# Side-chain swaps in a nanobody against a Fur family regulator

The target is a Fur family transcriptional regulator from Bacteroidota.

Target sequence: MEQDDSIWKRHQLRPTPCRRMVMECLDTSGRAMSEREIRLAVGEEFDRTTLYRNMISLEENGFIHRIVVAQGVVKYAANPDNQPAQRHAHFFCKHCGNVWCLRQAQTFKVEIPLGFQVEEEEIVVRGLCRACQEA

Starting nanobody, numbered sequentially: QVKLQESGGGLVQPGGSLRLSCASSVPLSSMLRMGWYRQAPGKQRELVAGIWLSGYTVYADSVKGRFTISRDDAKNTVFLQMNSLTTEDTAVYYCNAIELPLRGLAEYWGQGTQVTVSS

The two are predicted to dock like this:
Amino acid sequence: MEQDDSIWKRHQLRPTPCRRMVMECLDTSGRAMSEREIRLAVGEEFDRTTLYRNMISLEENGFIHRIVVAQGVVKYAANPDNQPAQRHAHFFCKHCGNVWCLRQAQTFKVEIPLGFQVEEEEIVVRGLCRACQEA
Amino acid sequence: QVKLQESGGGLVQPGGSLRLSCASSVPLSSMLRMGWYRQAPGKQRELVAGIWLSGYTVYADSVKGRFTISRDDAKNTVFLQMNSLTTEDTAVYYCNAIELPLRGLAEYWGQGTQVTVSS
């Protein structure tokens, strides 16, 4: 799946070693990961600047998206079908802090009062994940 | 508990070859990546070679063309074939693995195996 060069060609992005490793990391984990976690998983052969630049490229080209969990806490998740993230909800585990994308969740339409301008909608479901309940 | 056991180190003359093995107590399919690091006296530990679950491999510039990393999933073992050895390859070689469980990230290290290249 992640070795399918047509995905990279469709996004007009070169599959550099760094980009491949970041995507393999995120696809394997099945959850959102911090930059620090990604750096540890990918290893020392890429310095921090190289990793950061490649992550920006992946985000700009729709491979991953950013999730701001709290002030100063940012996570990244792989986009399904390697397309820019469509509106969806996120699950936040209060115990471990992990974040998952809820691709199948439906959203309610919210009527916005006259004179308000909507810039962004976010649906966050908070609770305990399966691993934290089983622990 | 995951355990990594290295073997295959020893004394070899310059130009010689060695094959390192790293046996895992769990299936290699549970590891995002496995690899070899080395540490020479007075130096920092450095990556030598890595192999990812997808089969992708990476090598340090100093060993490209001379070293080959491979994996045998049936034996739960990762290998490092080292050819054309020089005295600069003398170091303790450590097996390393990264696992991504449902929660967190786990990193494992072996105890290390000494490789000495001396004329």

All structures here are computed rather than measured, so every effect on binding is a prediction.

## 1. L32R and W52M

Together, L32R and W52M are expected to weaken the complex greatly. In the starting binder, L32 (CDR1) rests on the target's helical E24, C25 and T28, and W52 (CDR2) covers target M21, E24 and V42. The variant has no reliable pose. Adding charge while removing a ring may spoil this packing, and both swaps are dropped.

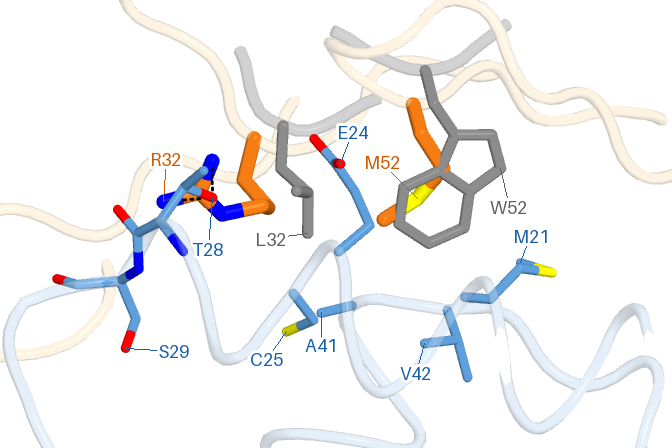
L32R and W52M near target M21, E24, C25 and T28, with old side chains gray, new ones orange and target residues blue. Dashes in these pictures mark polar contacts in a single prediction; the discussion ignores those that don't recur across predictions.

## 2. L32V

In the L32V variant, predicted binding is weaker than in the starting design, which stays the best so far. No dependable pose emerges. Valine is still nonpolar but shorter, so it may not reach target C25 and T28.

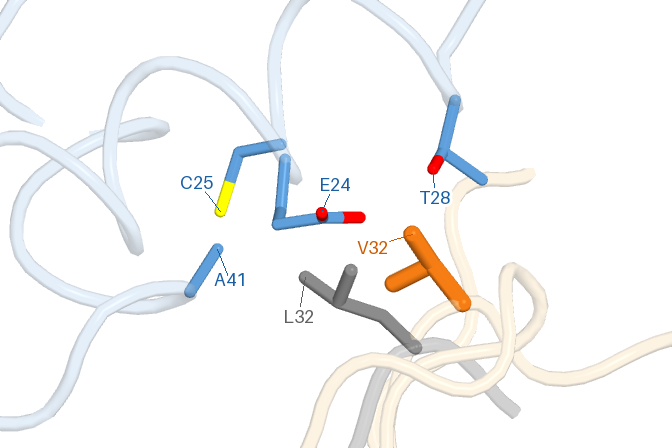
L32V beside target E24, C25 and T28.

## 3. R33K

Predicted binding after R33K is on par with that of the starting design, and the swap is not kept. Binder R33 hydrogen-bonds to the backbone of target A41. Lysine retains that bond, reaches the V42 backbone and forms a salt bridge with E45. These additions bring no clear gain, suggesting that either positive donor serves.

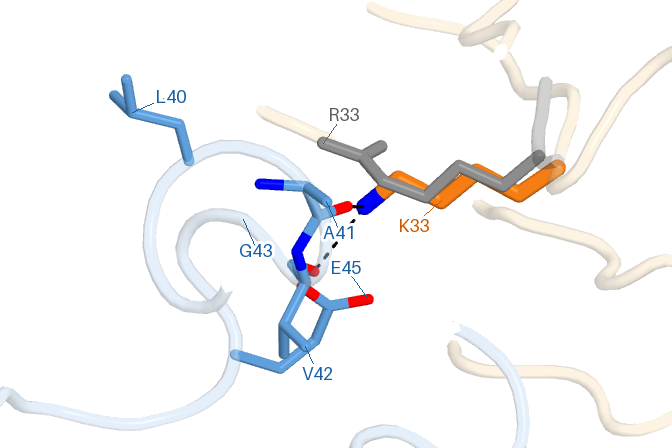
R33K with target A41, V42 and E45.

## 4. L53I

Judged against the starting design, the L53I variant's modeled hold is neither firmer nor looser, so L53 stays. Isoleucine packs against target T28, while binder positions 53 and 54 lose their backbone hydrogen bonds to target E24. New packing may offset the loss.

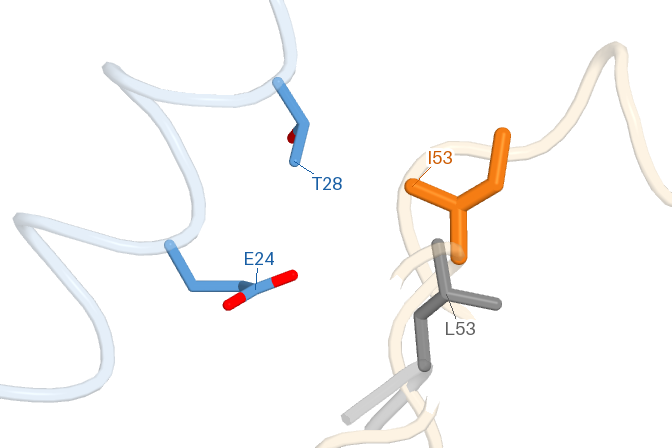
L53I with target E24 and T28.

## 5. R33Y and L100N

R33Y with L100N is expected to weaken the complex sharply, and neither is retained. Binder R33 loses the charged group that bonds to target A41, and polar asparagine replaces the CDR3 leucine lying on target C25, T28 and S29. Either could explain why the variant cannot be placed with confidence.

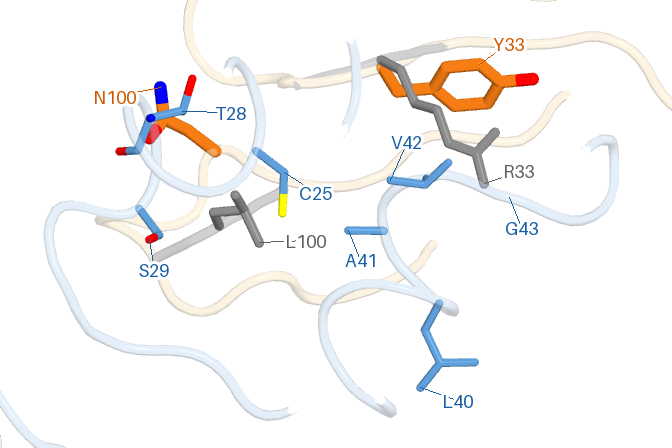
R33Y and L100N laid onto the earlier pose, near target C25, T28, S29 and A41.

## 6. W52F

In the W52F variant, the computed bond with the target is stronger, making it the best design so far. Phenylalanine stays on target M21 and E24 and trades V42 for C25. Binder L53, Y56 and I98 gain packing on target T28, E24 and L40, respectively, although positions 53 and 54 lose their backbone bonds to E24. The smaller ring may let its neighbors settle closer.

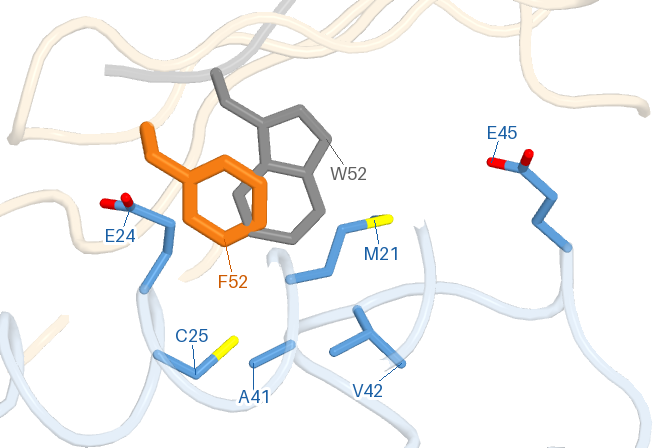
W52F with target M21, E24, C25 and V42.

## 7. Y56H, L100T and L102I

Predicted binding after Y56H, L100T and L102I is far worse than that of the best design so far, and all are discarded. Before the swaps, binder Y56 lies on target R20 and E24, and L100 on S29 and R31. Binder L102 touches target A131 and makes a backbone bond to N98. Without a credible pose, the loss cannot be assigned to any one site.

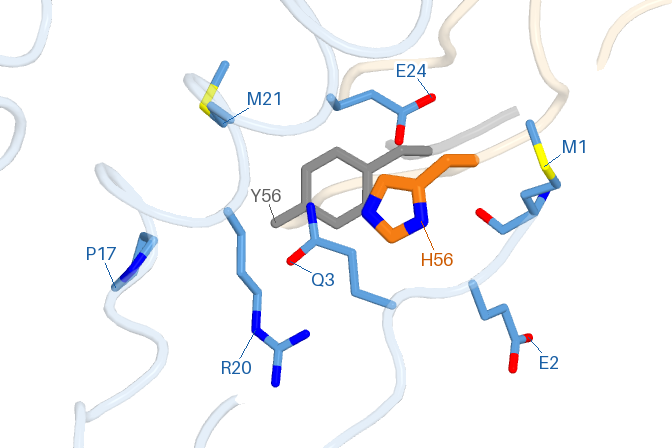
Y56H near target R20, M21 and E24.

## 8. S54R and P101L

With S54R and P101L, the modeled hold is firmer, and this becomes the best design so far. Binder position 54 exchanges a hydrogen bond to target E24 for a salt bridge with D27 and packing on T28, a natural fit for arginine on this acidic helix face. Binder L101 keeps proline's backbone bond to target R31 and may give CDR3 more freedom. This design alone cannot divide the credit.

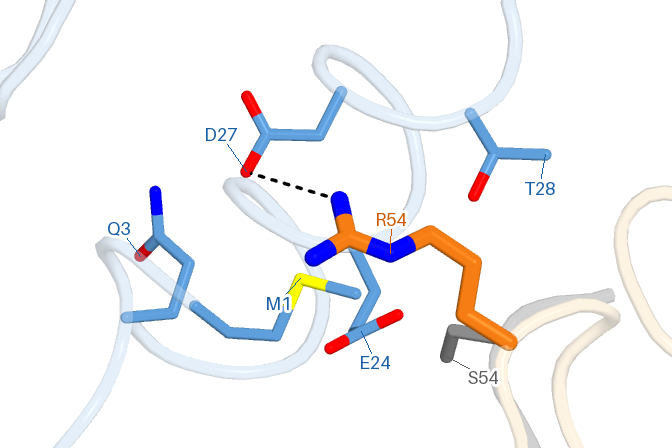
S54R with target E24, D27 and T28.

## 9. L105K

L105K is expected to weaken the complex and is not adopted. Binder L105 packs on target E37 and L40, whereas lysine bonds to the L40 backbone and touches A41. The pose shifts, costing binder R33 its bond to target V42 and binder F52 its contact with C25. Leucine's nonpolar packing seems to be worth more than the new hydrogen bond.

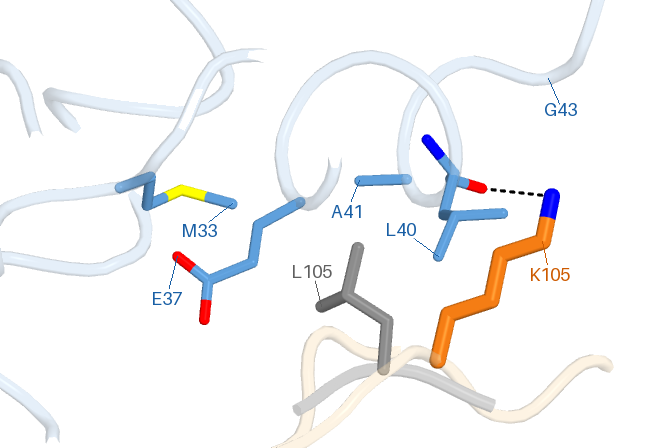
L105K with target E37, L40 and A41.

## 10. L32P, V58M and R103Y

In the variant with L32P, V58M and R103Y, predicted binding is much weaker, so the best design so far stands. The swaps disturb binder L32 on target T28 and S29, V58 on target M21, and R103, which bonds to the target's H95 backbone and leans on C96. No trustworthy pose results. Proline could distort CDR1, but the other swaps may contribute.

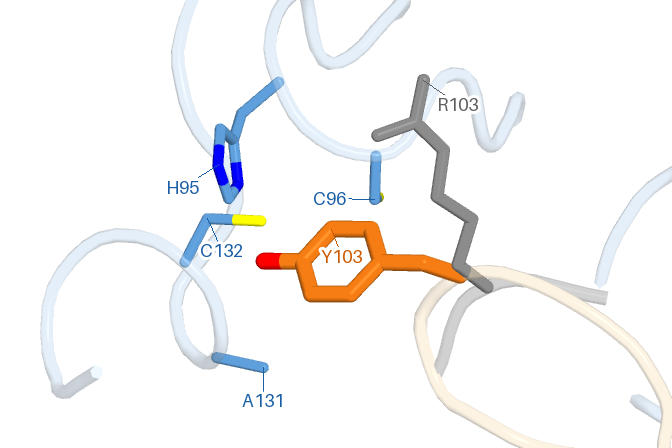
R103Y laid onto the earlier pose, near target H95, C96 and C132.

## 11. Y56N and G104R

Modeled binding after Y56N and G104R is worse than that of the best design so far, and both are set aside. Binder N56 hydrogen-bonds to target E24 but gives up tyrosine's packing across R20, M21 and E24. Binder R104 only grazes target R31, and the backbone bonds from positions 101 and 104 to R31 disappear, as does the R54 salt bridge with target D27. Crowding or charge repulsion at R31 is plausible, though losing the ring may matter too.

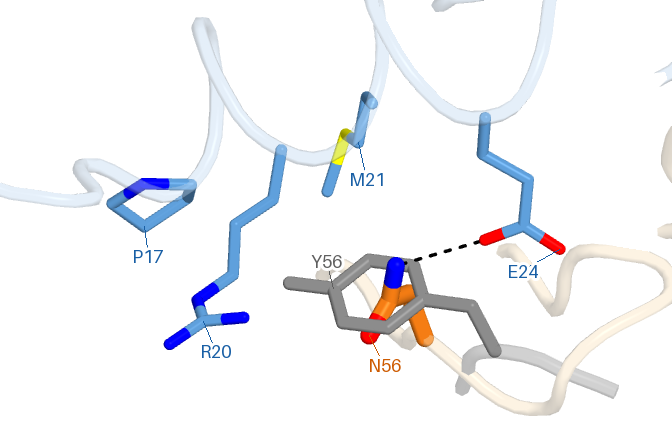
Y56N with target R20, M21 and E24.

## 12. G104R and L105R

Against the best design so far, the G104R and L105R variant's predicted hold is far looser, and it is dropped. Its pose is too uncertain to show contacts. Arginines replace both the glycine bonded to target R31 and the leucine on target E37 and L40. The result agrees with designs 9 and 11, which also place positive charge here.

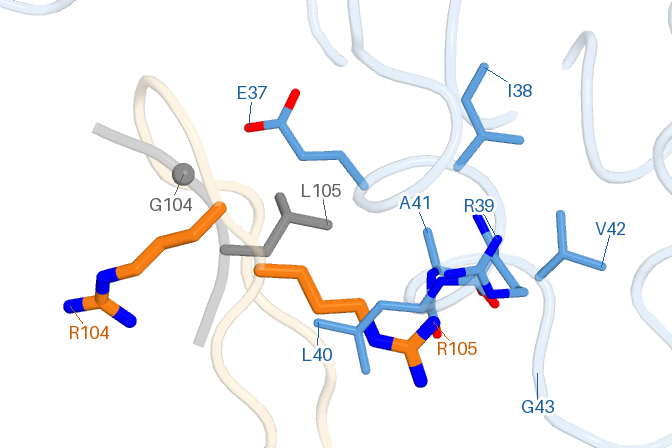
G104R and L105R laid onto the earlier pose, near target E37, L40 and A41.

## 13. F52W and R54S

F52W with R54S is expected to leave binding about unchanged, so F52 and R54 remain. Tryptophan extends the binder's packing to target A41 and V42, while serine trades the D27 salt bridge for a hydrogen bond to E24. This variant differs from the start only by P101L, yet matches a design that has improved twice. L101 therefore appears useful in itself, although its backbone contact does not explain why.

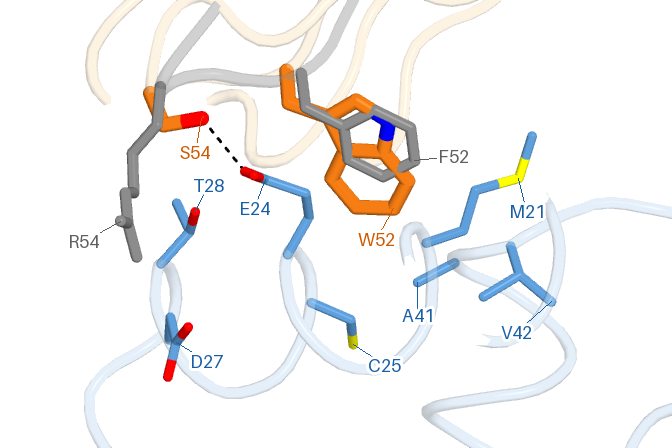
F52W and R54S with target M21, E24, D27, A41 and V42.

## 14. R33K, F52W and R54S

With R33K, F52W and R54S, the computed bond is about as strong as in the best design so far, which is retained. Binder W52 again reaches target A41, and S54 bonds to E24. Binder K33 bonds to the target backbone at A41 and V42, where arginine reaches only V42. As in design 3, lysine makes no clear difference.

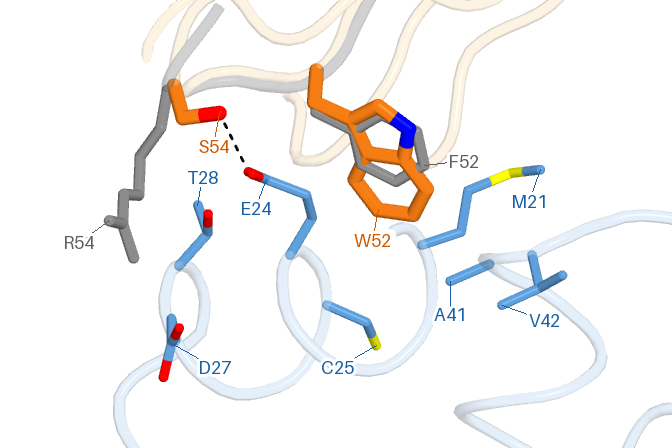
F52W and R54S with target M21, E24, D27 and A41.

## 15. R54M and L105W

Predicted binding after R54M and L105W is far worse than that of the best design so far, and neither is carried forward. Methionine cannot form a salt bridge with target D27, and tryptophan may be too bulky against target E37 and L40. Since uncharged S54 is tolerated, position 105 is the likelier cause, but no reliable pose is available to check this.

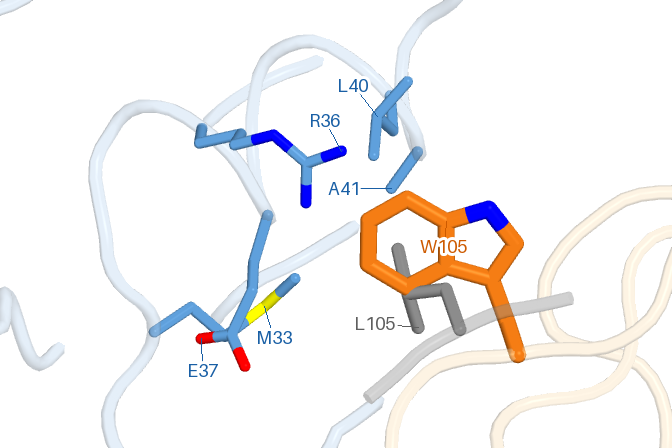
L105W near target M33, E37 and L40.

## 16. L32M, R33K and L100V

Judged against the best design so far, the variant with L32M, R33K and L100V has a firmer predicted hold, and all are kept. Binder M32 leaves target T28, stays on S29 and reaches C25 and M33. Binder K33 bonds to the target's A41 and V42 backbone, while V100 keeps contact with S29 but not R31. Because R33K is neutral earlier, the gain probably involves positions 32 and 100, where a longer side chain and a shorter one may fit together.

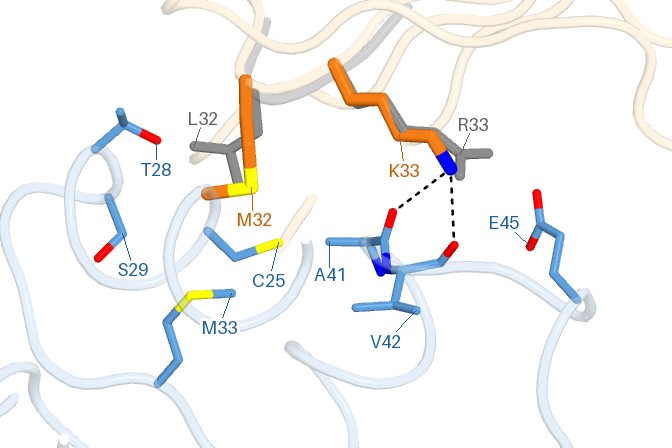
L32M and R33K with target C25, S29, M33, A41 and V42.

## Final design and the target's preferences

Design 16 is the best overall, carrying L32M, R33K, W52F, S54R, L100V and P101L. It is predicted to bind far better than the start, with moderate confidence in the modeled interface.

Final sequence: QVKLQESGGGLVQPGGSLRLSCASSVPLSSMMKMGWYRQAPGKQRELVAGIFLRGYTVYADSVKGRFTISRDDAKNTVFLQMNSLTTEDTAVYYCNAIEVLLRGLAEYWGQGTQVTVSS

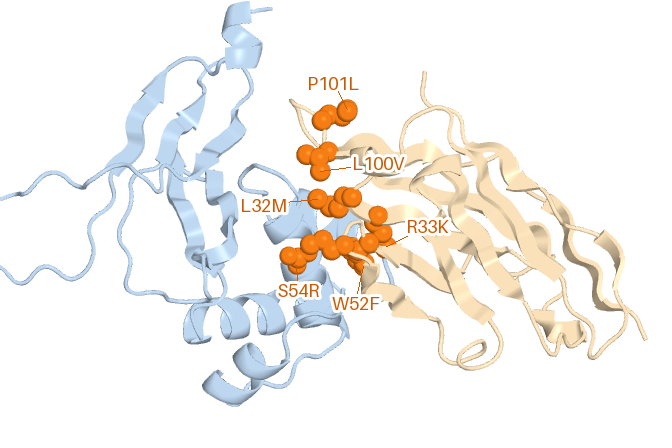
The final complex, with the target pale blue, the binder pale orange and side chains that differ from the start as orange spheres.

Along the target's R20 to T28 helix and the following loop, the predictions favor leucine or methionine at binder position 32, phenylalanine or tryptophan at 52, and tyrosine at 56. Arginine at 54 pairs with target E24 and D27, though serine serves alongside W52. Arginine or lysine at 33 suits the target backbone at A41 and V42.

In CDR3, the predictions favor leucine or valine at 100, leucine at 101 and glycine at 104, with the last two making backbone bonds to target R31. Binder L105 covers target M33, E37 and L40, while L102 and R103 reach the region around target C96.

The clearest swaps to avoid are valine at 32 and lysine at 105. Arginine or proline at 32, polar residues at 100, smaller polar residues at 56, arginine at 104, and arginine or tryptophan at 105 also accompany weaker predicted binding, but only in combinations that leave their individual effects uncertain.